# A minibinder against methyltransferase H, mutation by mutation

The surface this binder covers on ribosomal RNA large subunit methyltransferase H, from Clostridia, is a largely hydrophobic patch of helices bordered by loops and charged side chains. The binder is an 87-residue minibinder that lays its first two helices across it.

Target sequence: MQVNLITIGSLKADYIQRGSDEFSKRLSRYTDLEIIEIKAEKLRSNLSDAEKDKIKKQEAERILKKMSNTAYSIALDYQGKHMTSKGLAKSINNLQLQGYSELDFIIGGTLGLHSQVKDAADHVLSLSNMTFTHEMARLILLEQIYRAFKILNGEEYHR

Starting binder: SEEERLKETQAKLKEYRALHRGFKELIRKLKKAVEDDPESEEARERFRFFRGVYKGFLEFFKKEMPPEDEDVQEFLKELEEFLAEVQ

Predicted starting complex, target first:
Amino acid sequence: MQVNLITIGSLKADYIQRGSDEFSKRLSRYTDLEIIEIKAEKLRSNLSDAEKDKIKKQEAERILKKMSNTAYSIALDYQGKHMTSKGLAKSINNLQLQGYSELDFIIGGTLGLHSQVKDAADHVLSLSNMTFTHEMARLILLEQIYRAFKILNGEEYHR
Amino acid sequence: SEEERLKETQAKLKEYRALHRGFKELIRKLKKAVEDDPESEEARERFRFFRGVYKGFLEFFKKEMPPEDEDVQEFLKELEEFLAEVQ
Repeated sequence: MQVNLITIGSLKADYIQRGSDEFSKRLSRYTDLEIIEIKAEKLRSNLSDAEKDKIKKQEAERILKKMSNTAYSIALDYQGKHMTSKGLAKSINNLQLQGYSELDFIIGGTLGLHSQVKDAADHVLSLSNMTFTHEMARLILLEQIYRAFKILNGEEYHR
Repeated sequence: SEEERLKETQAKLKEYRALHRGFKELIRKLKKAVEDDPESEEARERFRFFRGVYKGFLEFFKKEMPPEDEDVQEFLKELEEFLAEVQ
């Protein structure tokens, strides 16, 4: 199964980059992971709600162009449905049985995802109820995907 | 300007305090998972990993923020206190 991570922006913090590289390496044993980084819009202080919405729309348009028509798509949003690592593993297994060969995970930038992306996605996932930066959300997502594939391949089967 | 630097410092502190609350909640959960199942290798690995990420955040904070700022110094003490709690 192909796993695509479509994300706004790049990693700037060294402690996040190292963790991201580690889980990308570990994931290569289970799946073909591709990370698709879309350039973030530059943010200035004191943005109005209208300005924030315009930026999110611009980012959404770029995201929608990168999304695969044949992939199952999962958008990350703090208001989405929470899922355990076991739940995610079960979902991936069910998607494989349904004939999906590609899975798109979508992470917004600092302002989050515009509703256009969430409406277009097949599922909206929450990593937790906690507030995270987009860099931290990316790291946590990669860890959760790794754990889900580890469970699916039976390495945490009886834990 | 000094005023611009003070605004930037306070904005960053606000973001980092929110991030710190998330770290505390996550790492405390992971520590409890280890306590609840001491034989779980995965629970221990997750705890150690995210504790290491937190330590990296603390070092990043030290590099980014002006060390002479009183609010920065106060928050740094909070960060170091939590790290000691989860060592």

The structures and binding effects here, however plausible, are computed rather than measured. Each mutant is built on the running best and compared with it, and all mutations are in the binder.

## Around target Y15 and the M130 loop

The first mutant is F57→M, on helix 2, where the phenylalanine rests against target Y15. Taken on its own, the mutation is predicted to be binding-neutral. Methionine meets the same tyrosine, which suggests that this contact does not require an aromatic ring. The starting design remains the running best.

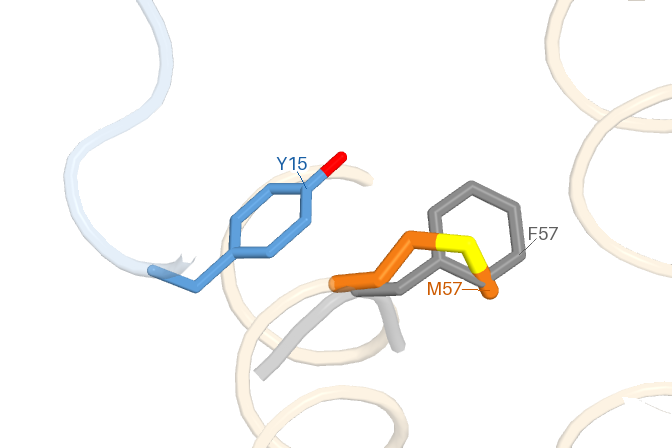
F57→M beside target Y15, with the old side chain in gray, the new one in orange and target residues in blue. Here and below, any dashes link polar atoms that lie close in one sampled model; the text counts only contacts that most of the models share.

Next is G22→H + G56→M. Binder G22, on helix 1, has no stable contact with the target, and G56, on helix 2, only grazes target Y15. The pair appears detrimental to predicted binding and is dropped. The histidine hydrogen-bonds to the backbone of target T131 and lies against F132, while the methionine reaches target Y15 and R18. These added contacts do not explain the loss, and neither mutation can be singled out.

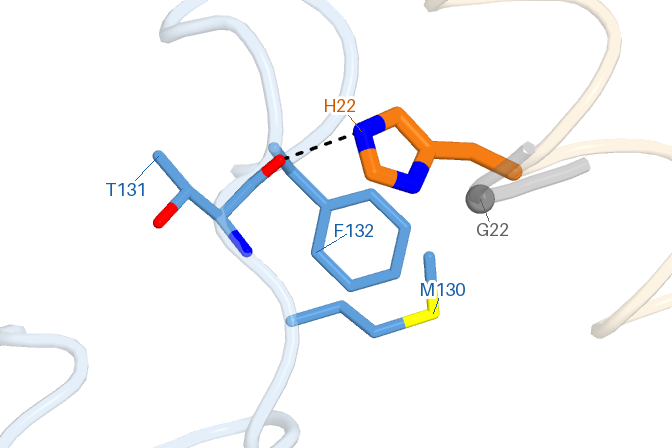
G22→H with target M130, T131 and F132.

E25→W + F57→M replaces a helix 1 glutamate lying against target M130, along with the phenylalanine on target Y15. Relative to the running best, predicted binding improves, and both mutations carry forward. The tryptophan spreads over target S128, M130 and F132, and the methionine stays on Y15. Elsewhere, binder L26 picks up target I140, and binder F50 picks up target L139. Since F57→M alone is neutral, the tryptophan probably supplies the gain, its broad ring covering the loop's nonpolar side chains better than a carboxylate can.

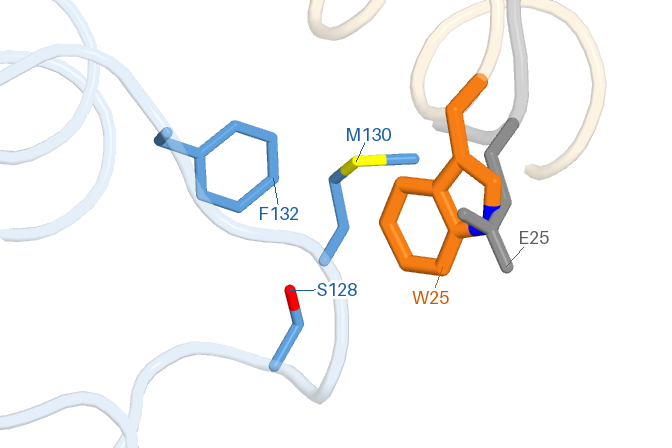
E25→W with target S128, M130 and F132.

## The central helix and its charged end

F23→H + V53→I changes binder F23, which touches target M136, and binder V53, which touches target L139. This variant is predicted to bind less tightly than the running best and is set aside. The histidine still meets target M136, and the isoleucine contacts target Y15 as well as L139. A polar ring in greasy surroundings could be the cost, as could crowding by the extra carbon, but the pair does not separate them.

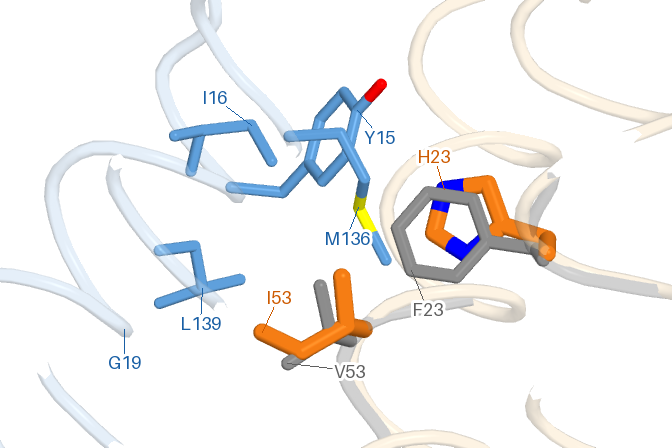
V53→I and F23→H with target Y15, I16, G19, M136 and L139.

In R46→N + M57→L, the outgoing helix 2 arginine forms a salt bridge with target E143 and lies against target R147 despite their like charges. The methionine sits on target Y15. Taken together, the mutations appear to disfavor binding strongly in the prediction, and neither is kept. The mutant cannot be placed reliably on the target, so its contacts are unknown. Losing the salt bridge is a plausible cause, asparagine being short and neutral, but the leucine may contribute.

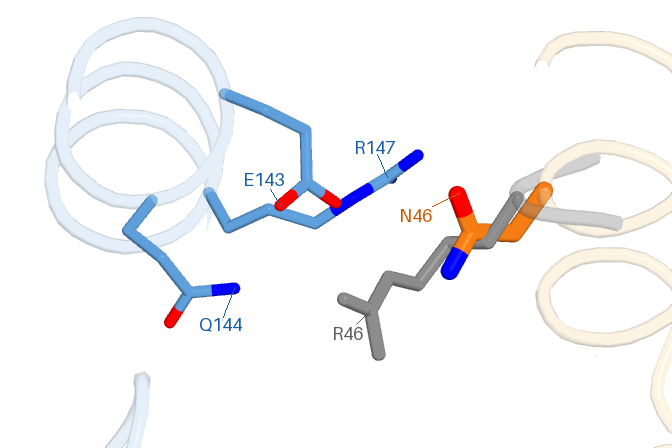
R46→N laid onto the earlier design's pose, with target E143, Q144 and R147.

G22→A + R46→K adds a methyl group where the glycine now brushes target F132 and M136, and substitutes lysine for the arginine paired with target E143. The combination appears severely detrimental to modelled binding and is discarded. Again, the binding geometry is too uncertain to read. Lysine keeps the charge, so arginine's reach and forked hydrogen-bonding group may matter. Alternatively, the alanine may crowd the target.

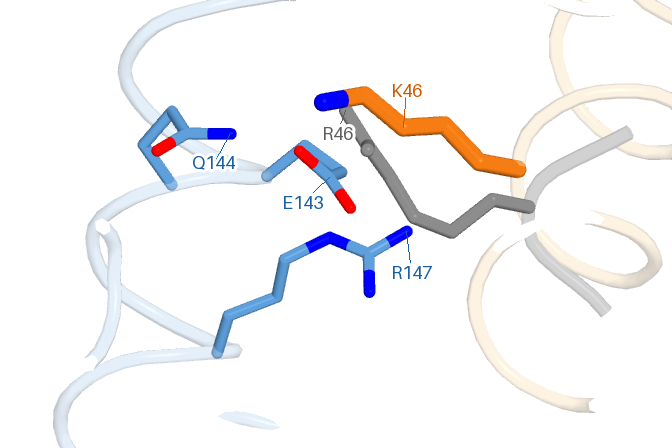
R46→K with target E143, Q144 and R147.

F50→Y adds a hydroxyl to a helix 2 ring seated on target L139, I140 and E143. Against the running best, computed binding improves, and the tyrosine is kept. It preserves those contacts and adds a hydrogen bond to target E143. Tyrosine probably suits this boundary because its ring covers the aliphatic side chains while its hydroxyl reaches the carboxylate.

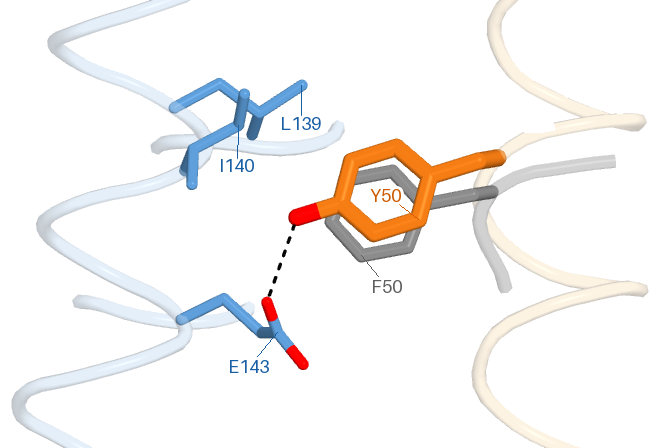
F50→Y with target L139, I140 and E143.

Y50→W puts a larger ring in place of that hydrogen-bonded tyrosine. The tryptophan variant is expected to bind less tightly than the running best, so Y50 stays. Tryptophan also hydrogen-bonds to target E143, retains L139 and I140, and even reaches M136. However, neighboring binder F49 loses contact with target G19 and L139, suggesting that the extra bulk disrupts the fit next door.

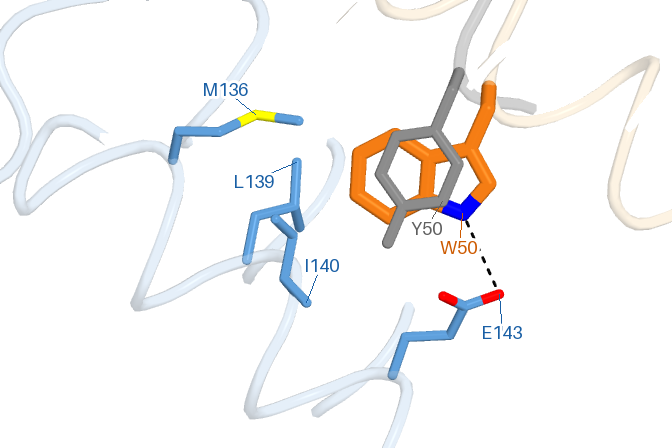
Y50→W with target M136, L139, I140 and E143.

## Along binder helix 2

M57→I exchanges the methionine on target Y15 for a branched side chain. By itself, it is predicted to disfavor binding, and methionine is retained. Isoleucine still touches target Y15, so the contacts offer no explanation. One possibility is that branching right beside the backbone fits this helical position poorly, as neither phenylalanine nor methionine branches there.

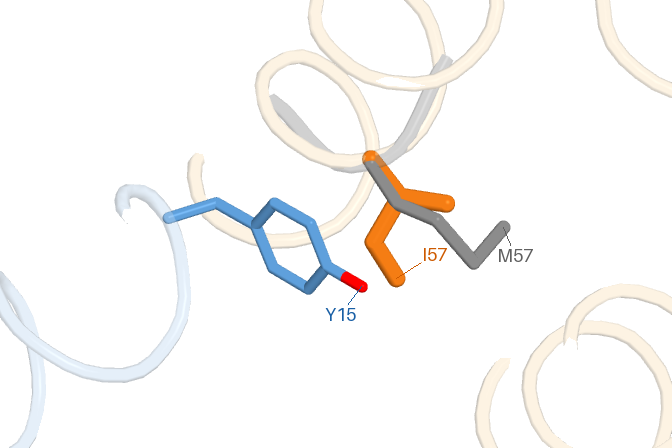
M57→I with target Y15.

R46→I + F60→I alters the arginine that contacts target E143 and R147, and a phenylalanine farther along the helix that lies on target D14 and Y15. The pair appears highly detrimental to predicted binding and goes no further. Binder I46 touches target E143 but cannot form a salt bridge, and binder I60 keeps only target Y15. The lost charge pair is a likely cause, consistent with the other R46 mutants, although each of them carries a second mutation too.

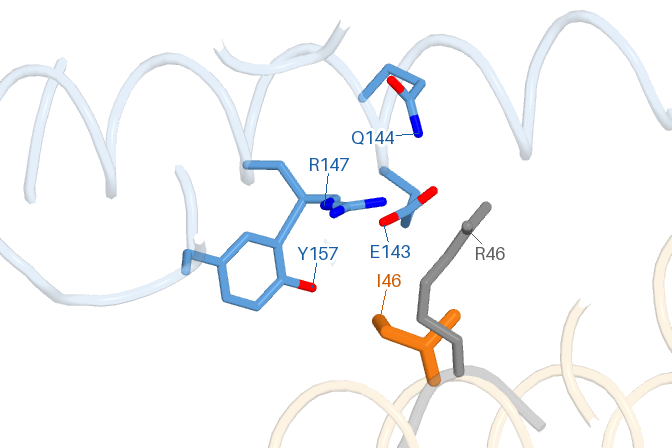
R46→I with target E143, Q144, R147 and Y157.

V53→L lengthens the valine sitting against target Y15 and L139. Compared with the running best, modelled binding deteriorates, so valine stays. Leucine reaches the same partners, but binder Y50 loses its contact with target L139. Space here seems limited, which would also fit the earlier mutant containing V53→I.

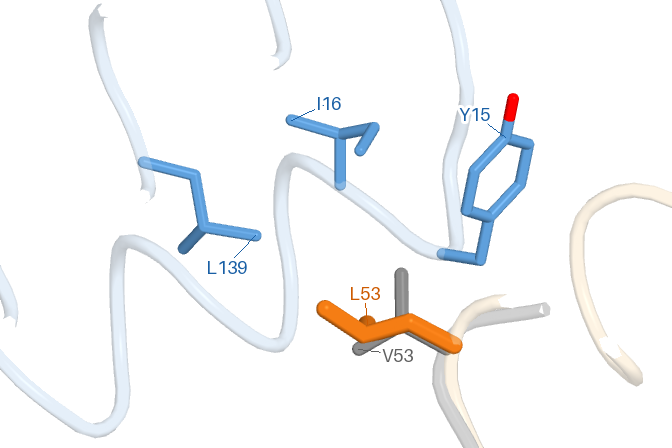
V53→L with target Y15, I16 and L139.

## The target's loops and flanking arginines

W25→L puts a smaller hydrophobic residue in place of the tryptophan covering target S128, M130 and F132. The leucine variant is predicted to bind more weakly than the running best, and W25 remains. Leucine reaches only target M130, just as the original glutamate does. Hydrophobicity alone therefore seems insufficient, and the position probably rewards a side chain wide enough to span the loop.

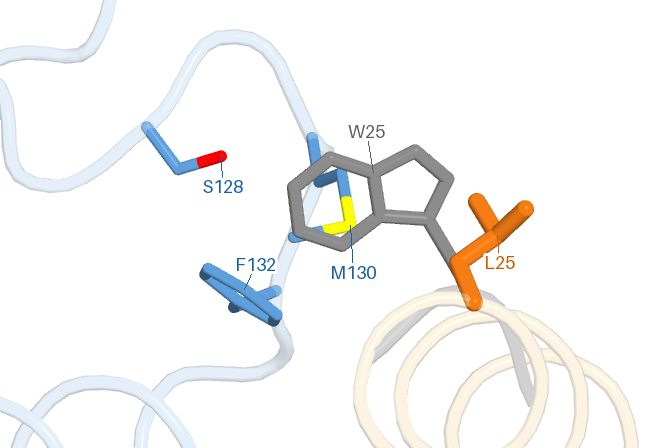
W25→L with target S128, M130 and F132.

E45→D shortens a helix 2 glutamate that only skims target Y157. In isolation, it appears binding-neutral in the computation, and the running best keeps E45. Aspartate forms salt bridges with target R26 and R147. They bring no evident benefit, perhaps because charge pairs near solvent do little more than replace favorable interactions with water.

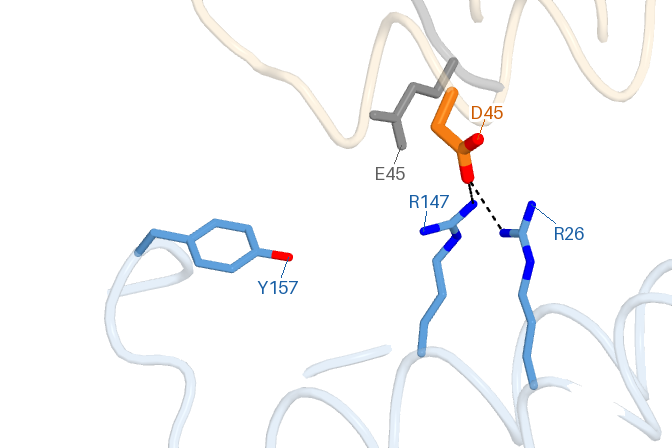
E45→D with target R26, R147 and Y157.

## The aromatic face of helix 2

F49→Y + Y50→F moves a hydroxyl between adjacent rings. Binder F49 nestles against target G19, F23 and L139, while binder Y50 covers target L139 and I140 and hydrogen-bonds to E143. The swap appears strongly detrimental to computed binding and is not adopted. Binder Y49 retains only target F23, and binder F50 keeps its packing but lacks the hydrogen bond. Undoing the favorable F50→Y presumably accounts for part of the loss, and a hydroxyl in the nonpolar site at position 49 may add to it.

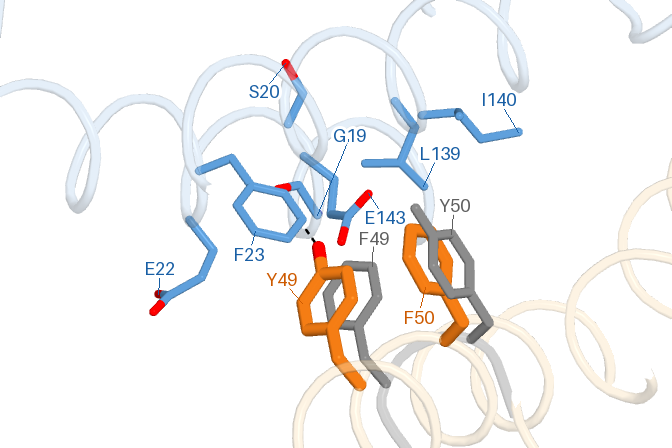
F49→Y and Y50→F with target G19, F23, L139, I140 and E143 among the residues drawn.

F60→A trims the ring lying on target D14 and Y15 to a methyl group. Relative to the running best, predicted binding improves, and the alanine carries forward. It still touches target Y15 but no longer D14, which does not by itself explain a gain. A bulky hydrophobic group may be awkward beside that aspartate. Isoleucine also gives up this contact, but its effect cannot be separated from that of R46→I.

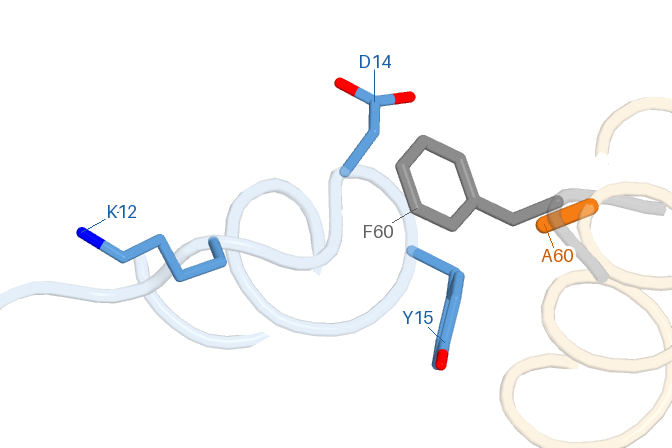
F60→A with target K12, D14 and Y15.

## The whole interface

The best design overall is E25→W + F50→Y + F57→M + F60→A. Its predicted binding is far better than that of the start, and its interface is modelled with confidence.

Final binder: SEEERLKETQAKLKEYRALHRGFKWLIRKLKKAVEDDPESEEARERFRFYRGVYKGMLEAFKKEMPPEDEDVQEFLKELEEFLAEVQ

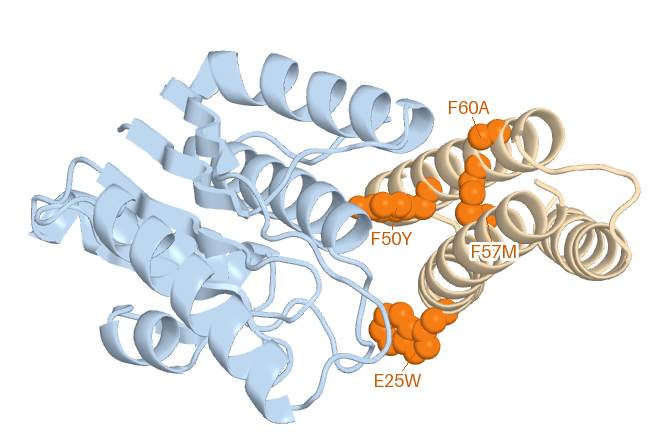
The final complex, with the target in pale blue, the binder in pale orange and side chains that differ from the start as orange spheres.

The predictions favor a closely fitted hydrophobic center, with binder F49 against target G19, F23 and L139, and a compact V53 against target Y15 and L139. On helix 1, binder L19, F23 and L26 cover target M136 and I140, while a broad tryptophan at 25 spans the target's M130 loop. Target E143 is the main polar partner, taking a hydrogen bond from binder Y50 and a salt bridge from binder R46. That arginine looks worth keeping, though the evidence comes only from paired mutations. Near target Y15, the predictions favor methionine or phenylalanine at binder position 57 and alanine at 60, while at the charged edge either acid serves at 45.

They disfavor extra bulk at binder positions 50 and 53, isoleucine at 57, a smaller side chain at 25 and, less certainly, a hydroxyl at 49. Above all, they argue against enlarging a central side chain at the expense of its neighbors' contacts.